The target was a DUF2513 domain-containing protein from Pseudomonadota.

Target sequence: MDVIREIVLAVSVASEPVSSVDGISEEDFASHAQLLEEAGLIGAAILPPGKRIATDATIFRLTWAGHEFADSVRDPKVWAKTKQAAAVGGGFTIDLLKDLAKGLIKKQVEDLTGVKL

Starting minibinder sequence: SALIEIIRKLRDYMRNSGYSERQIEEFERAAAEPLRAAEDEDDDEEAEEELARFLLRRFREIIRSQ

Structure prediction before any mutation:
Amino acid sequence: MDVIREIVLAVSVASEPVSSVDGISEEDFASHAQLLEEAGLIGAAILPPGKRIATDATIFRLTWAGHEFADSVRDPKVWAKTKQAAAVGGGFTIDLLKDLAKGLIKKQVEDLTGVKL
Amino acid sequence: SALIEIIRKLRDYMRNSGYSERQIEEFERAAAEPLRAAEDEDDDEEAEEELARFLLRRFREIIRSQ
Repeated sequence: MDVIREIVLAVSVASEPVSSVDGISEEDFASHAQLLEEAGLIGAAILPPGKRIATDATIFRLTWAGHEFADSVRDPKVWAKTKQAAAVGGGFTIDLLKDLAKGLIKKQVEDLTGVKL
Repeated sequence: SALIEIIRKLRDYMRNSGYSERQIEEFERAAAEPLRAAEDEDDDEEAEEELARFLLRRFREIIRSQ
């Protein structure tokens, strides 16, 4: 699960396309890039294309939704709570993580400002 | 096909990201050989995937060489 966060954060600060992340195997990078693209968080070239498990990838950029997710999970407290909430649900998808992280940031802002969002 | 789809994606990225015409031309030349080879291997999904992987590696070299 931490692989998703590491990839998104690495892409968020990259000035060139990202084809690997230190500490992540080539297979894990490609398969998670495939999931991130399916969720609409990145633009990438993924091999093989389609529904088979990916074995290679180059990530060009985050989408707007990808930047929103990266901003949310950059805070390690938000990320820890996001994972915790996903585990309670018994299932795990990138869409679920995205929705949980967004909700946790919204609550955090409401708590700090007193403004209902 | 897989190969045609990846070529289109890489080309679009290069054109939208401001890479030089020389780099784009180099990519197009690099893509021509896999495309010709794929015509002979049209029914072989694994062969097309290997050609696409080769081209993706060439792409990484081309964009790095600026």

All structures and binding changes described here were predicted by computer, and none was measured in an experiment.

The first variant changed the starting binder by E5Y, and predicted affinity rose sharply. In the binder's helix 1, E5 had only grazed target P49. The tyrosine lay against target L47 and P49 and formed a hydrogen bond to the backbone of target I46. It probably suited this spot because its ring could cover nonpolar side chains while its hydroxyl could reach an exposed backbone group. The E5Y variant became the working design.

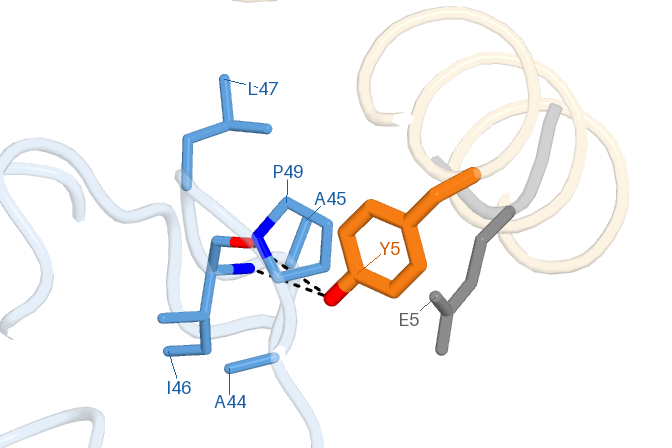
E5Y beside target A44, A45, I46, L47 and P49, with the old side chain in gray, the new one in orange and target residues in blue. Dashes in these pictures mark polar contacts in a single prediction; the text follows the consensus of the predictions, so the two can differ.

F54S/L55I/L56M, three consecutive changes in helix 3, ranked level with the working design and was not kept. Binder positions 54 and 55 had no stable contact with the target before or after. L56 had rested on target L47 and D56, and methionine extended that reach to target A57. Binder R53 also settled against target L47, but Y5 lost its own contact with that leucine and its backbone hydrogen bond. The gains and losses may have cancelled.

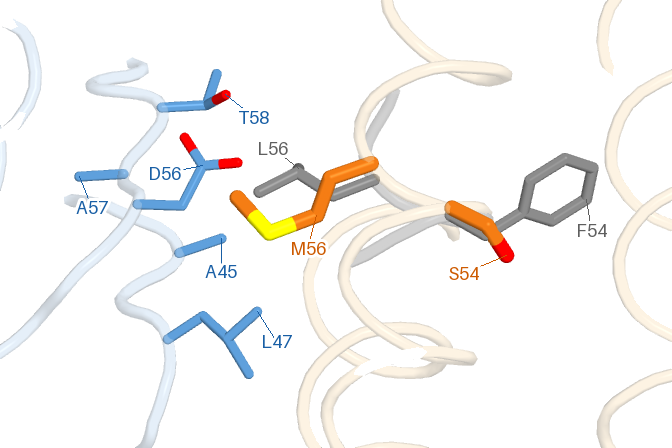
L56M and F54S, shown with target A45, L47, D56, A57 and T58.

L56M alone left predicted affinity about where it was. The contacts changed just as in the triple variant: M56 added target A57 and R53 added target L47, while Y5 let go of target I46 and L47. This tied the rearrangement to the methionine and suggested that F54S and L55I had contributed little. The working design still carried only E5Y.

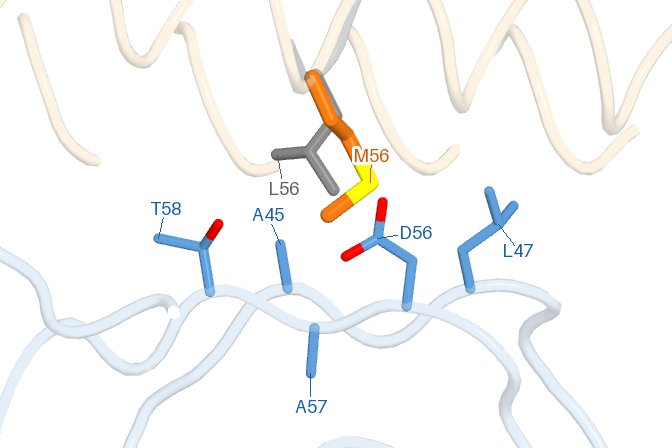
L56M near target L47, D56 and A57.

With R8D in helix 1, the ranking was essentially unchanged. Neither arginine nor aspartate engaged the target, which probably explained why reversing the charge mattered so little, even next to the interface residue K9 of the binder. R8 was retained.

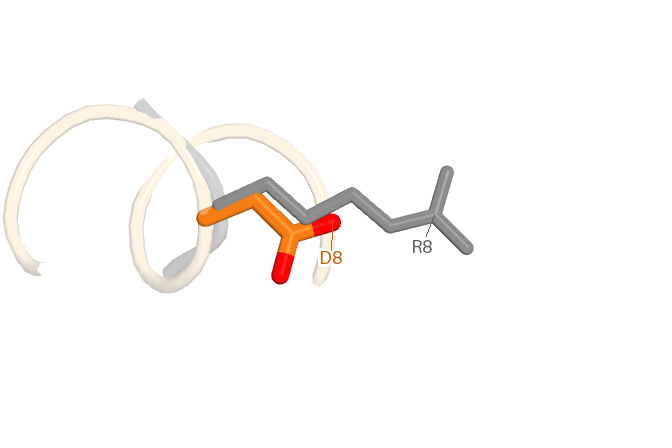
R8D on the binder, with no target residue near enough to draw.

L10F/L56M came out ahead in the prediction. In helix 1, L10 had touched target F60, and the larger phenylalanine spanned both T58 and F60 on that target strand. M56 again reached target A57. Elsewhere, binder Y5 picked up target A45, and binder R53 and R57 formed salt bridges with target D56 and E26, respectively. Binder F59 lost contact with target F60, and binder R60 lost its hydrogen bond to target S19.

Since L56M had made no difference by itself, the likely source of the gain was the broader aromatic surface at position 10. L10F was not tested alone, however, and might have needed the methionine. Both changes joined E5Y in the working design.

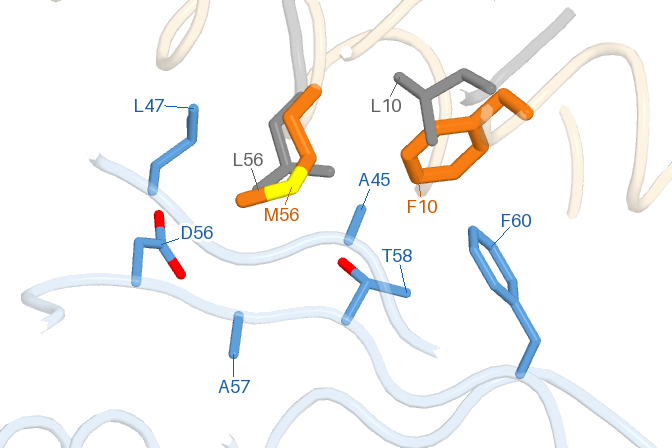
L10F and L56M among target A45, L47, D56, A57, T58 and F60.

Next came I4R, which had no clear effect on predicted affinity. This helix 1 position made no lasting contact with the target as either isoleucine or arginine, so the added charge apparently found no partner. The change was set aside.

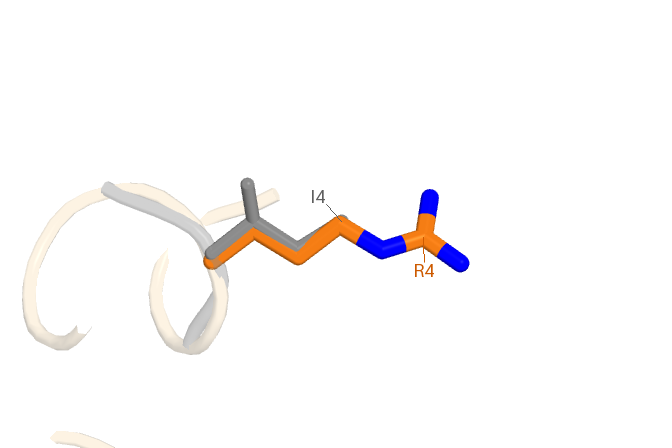
I4R on the binder, too far from the target for any of its residues to appear.

A2M/I4R/E41A ranked higher than the working design. Near the start of helix 1, methionine rested on target P49 as alanine had, and its longer nonpolar chain may have covered the proline ring more fully. Position 4 and position 41, in helix 2, stayed out of the interface. Binder E49 gained contact with target P48, and R53 with target L47. In exchange, binder I6 came away from target L47, and K9 lost both its salt bridge to target E37 and its hydrogen bond to the backbone of target A44.

I4R alone had been neutral, and A2M was the only change in contact with the target, but its effect could not be separated from that of E41A. All three were carried forward, making the working design A2M/I4R/E5Y/L10F/E41A/L56M.

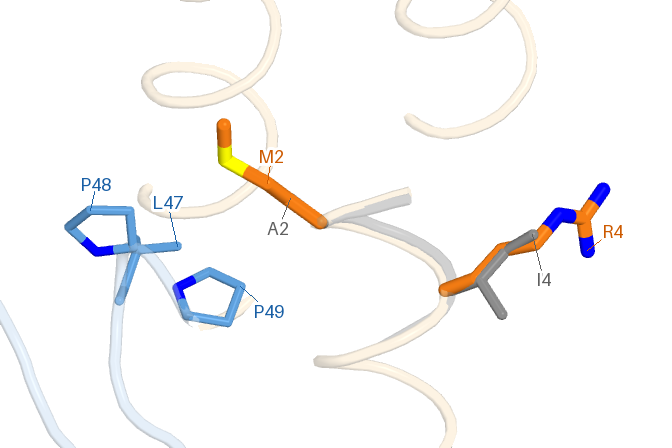
A2M and I4R, shown with target L47, P48 and P49.

The helix 2 change E21R came out even in the prediction and was not adopted. Neither side chain had a steady partner on the target. As at position 8, a charge reversal outside the contact surface appeared to be tolerated without offering anything.

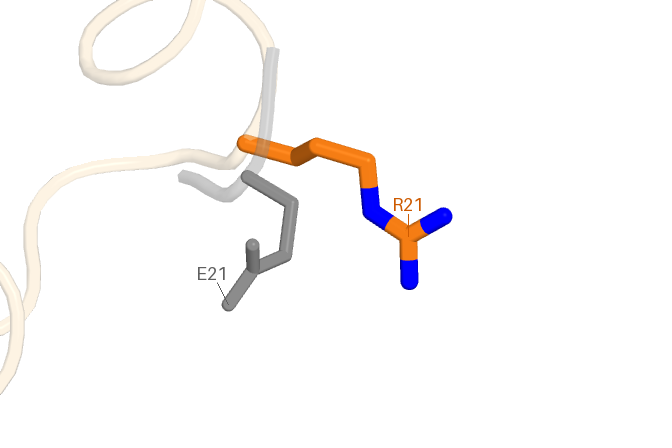
E21R on the binder, with no target residue in drawing range.

Predicted affinity fell with N16S/P34A/D42G. The changes lay in helix 1, helix 2 and a loop, respectively, and none of the old or new residues held a contact with the target. Even so, the contacts along helix 1 changed. Binder Y5 lost target A45 and its hydrogen bond to target I46, and K9 lost its contact with target F60. Meanwhile I6 regained target L47, K9 recovered its hydrogen bond to target A44, and F10 reached target A45. The changes may have acted indirectly, through the binder's shape. The variant was dropped.

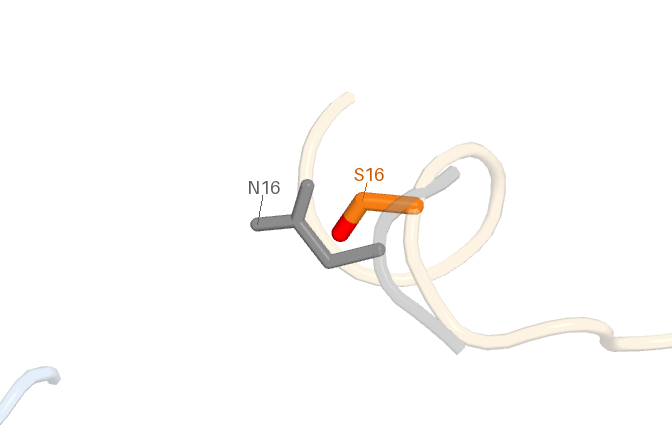
N16S on the binder, with no target residue close enough to show.

P34A/D42G also came out behind the working design. Both positions remained clear of the target, yet the same contacts were exchanged along helix 1, including the loss of the Y5 hydrogen bond. N16S was therefore not needed for the decline. Replacing a proline and introducing a glycine both alter the conformations open to a backbone, so either could have changed how the helices sat together. Neither was kept.

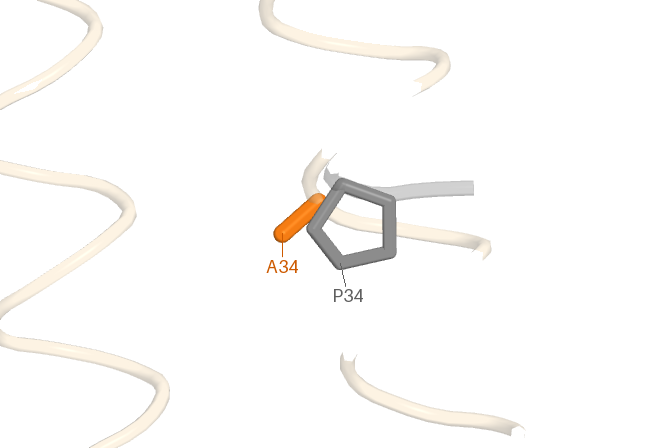
P34A on the binder, with no target residue nearby to draw.

R15Y/P34A/A37L ranked lower and was discarded. Position 15 in helix 1 and positions 34 and 37 in helix 2 made no stable target contact in either form, but Y5, I6, K9 and F10 of the binder showed the same pattern of gains and losses. P34A was the one change common to all three variants with this pattern. A plausible reading was that the proline shaped helix 2 in a way that helped position helix 1, though P34A was not tested by itself.

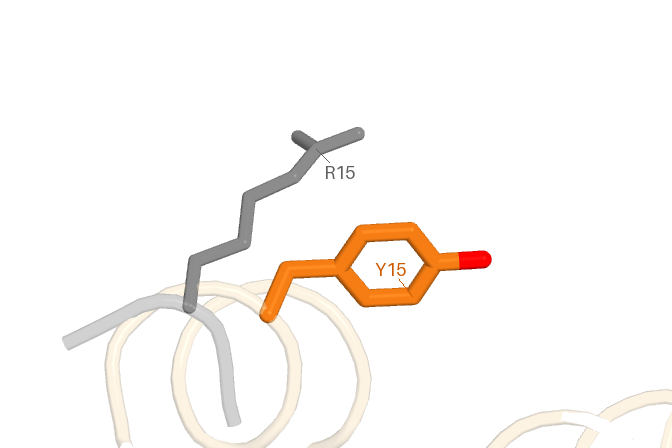
R15Y on the binder, beyond drawing distance of the target.

With I6E/A52L/R60A, predicted affinity fell steeply. The variant could not be placed on the target with confidence, so only the old contacts offered clues. Binder R60 had formed a salt bridge with target D56, hydrogen bonds to target T58 and the A57 backbone, and close contacts with target S19 and T58. An alanine side chain could supply none of those polar bonds. Binder A52 had sat against target L47, where leucine might have been too bulky. I6 had only brushed target A45 and L47, but glutamate would have brought a charge to that nonpolar patch. Any of the three could have contributed, and none was retained.

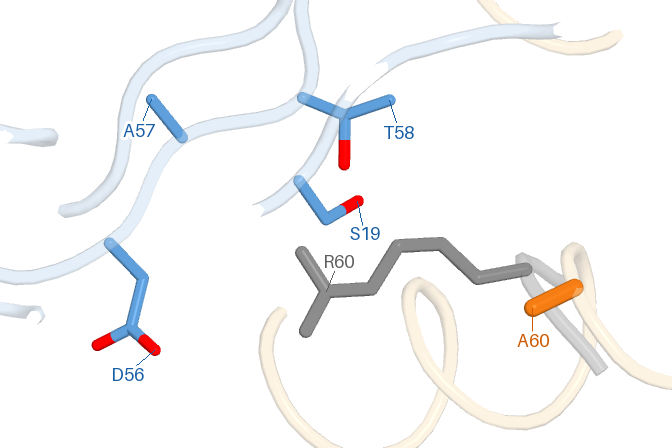
R60A opposite target S19, D56, A57 and T58.

F10S/E49L/R53H came out far behind in the prediction. Serine at binder position 10 gave up the ring's contacts with target T58 and F60. In helix 3, leucine at 49 still touched target P48 but could not replace the salt bridge to target R52. Histidine at 53 kept the contact with target L47 and the hydrogen bond to T55, and it also touched and hydrogen-bonded to target D56.

Elsewhere, binder R57 lost a salt bridge to target D56, and R60 no longer pressed against target T58. Renewed contacts from binder I6, K9 and F59 did not make up the difference. Losing the aromatic ring and the charge pairs seemed the likeliest explanation, although the changes were not separated. The working design stayed as it was.

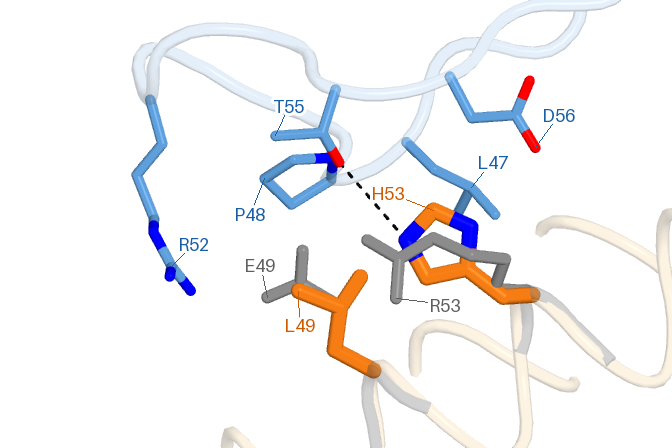
R53H and E49L with target L47, P48, R52, T55 and D56.

E49I/A52N/M56R, all in helix 3, ranked much lower and was rejected. No reliable bound arrangement emerged, so the new contacts were unknown. In the working design, E49 had paired with target R52, while A52 and M56 both lay against target L47. The variant removed that acid and put a polar and a charged side chain where the leucine had been covered. Burying such groups is usually costly, and the nearby target D56 evidently did not rescue the combination, but the share of each change remained unresolved.

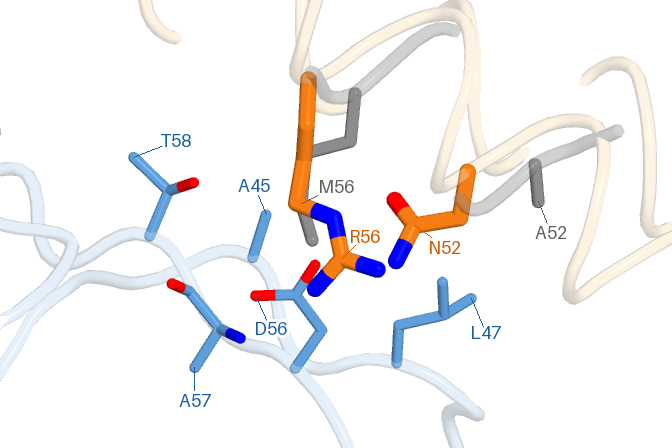
M56R and A52N laid onto the working design's pose, with target A45, L47, D56, A57 and T58.

M2H/Y13L/E49D brought a large fall in predicted affinity. The binder shifted on the target. Its Y13, in helix 1, had spanned target P17 and F60, whereas leucine lost P17 and lay against target G43, A44, A45 and F60. Histidine at 2 still met target P49, and the shorter aspartate at 49 kept the salt bridge to target R52 but lost target P48.

In the shifted pose, binder I6, K9 and F10 gained contacts with target P49, E37 and A45, respectively. Y5 and K9 both lost target A45, and Y5 lost its backbone hydrogen bond. The tyrosine at 13 may have helped hold the helix in register, although the other two changes could also have mattered. The variant was not kept.

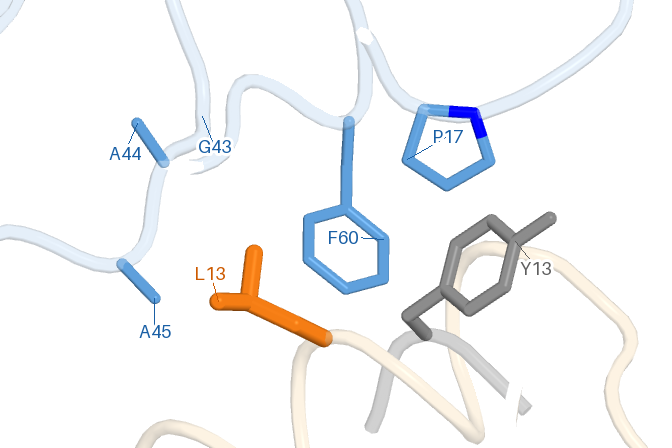
Y13L beside target P17, G43, A44, A45 and F60.

D42G/F54S ranked about equal to the working design and was not adopted. Neither the loop position nor the helix 3 position engaged the target before or after. Binder R57 lost its salt bridge to target D56 at no evident cost, suggesting that this pair was dispensable. The tolerance of D42G here also strengthened the case that P34A had caused the declines in the variants that shared it.

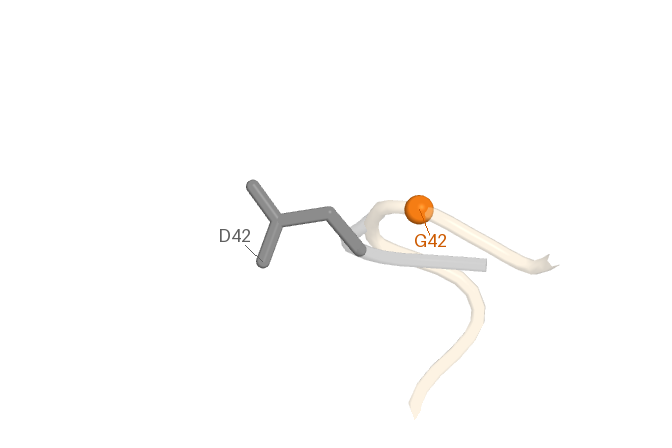
D42G on the binder, with no target residue close enough to include.

The best design overall was A2M/I4R/E5Y/L10F/E41A/L56M. It ranked far higher than the starting binder, and its interface was predicted with confidence.

Final sequence: SMLRYIIRKFRDYMRNSGYSERQIEEFERAAAEPLRAAEDADDDEEAEEELARFLMRRFREIIRSQ

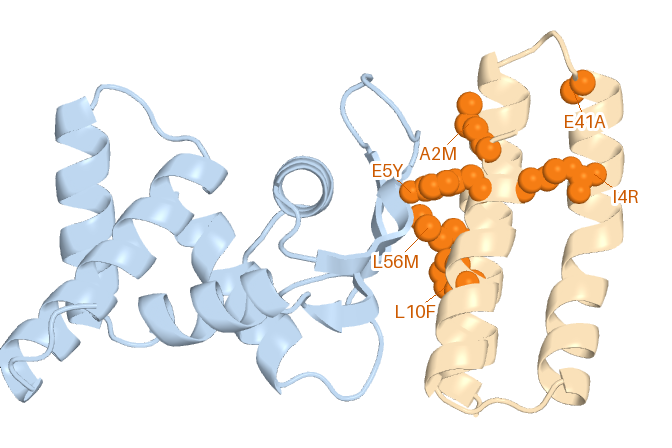
The whole final complex, with the target in pale blue, the binder in pale orange and side chains that differ from the start as orange spheres.

The predictions favored a binder that laid helices 1 and 3 across the target's strands and adjoining loops. On helix 1, they favored aromatic side chains: Y5 to cover target A45 and P49 and hydrogen-bond to the I46 backbone, F10 over target T58 and F60, and Y13 against target P17 and F60. Only the gain from Y5 was shown by a single change. Binder M2 on target P49, K9 on target A45 and F60, and I63 on target P17 extended the contact surface.

On helix 3, the favored design had a small nonpolar residue at 52 and methionine at 56 against target L47, with leucine at 56 doing as well in the direct comparison. Charged residues surrounded this patch: binder E45 and E49 paired with target R52, binder R53 hydrogen-bonded to target T55, and binder R60 engaged target D56, A57 and T58. Outside the interface, binder positions 4, 8 and 21 tolerated changes of charge, but P34 appeared worth keeping. Judging from the combined changes, the predictions disfavored shrinking the aromatics at 10 and 13, placing polar groups beside target L47 at 6, 52 or 56, adding bulk at 52, and giving up the binder's E49 or R60.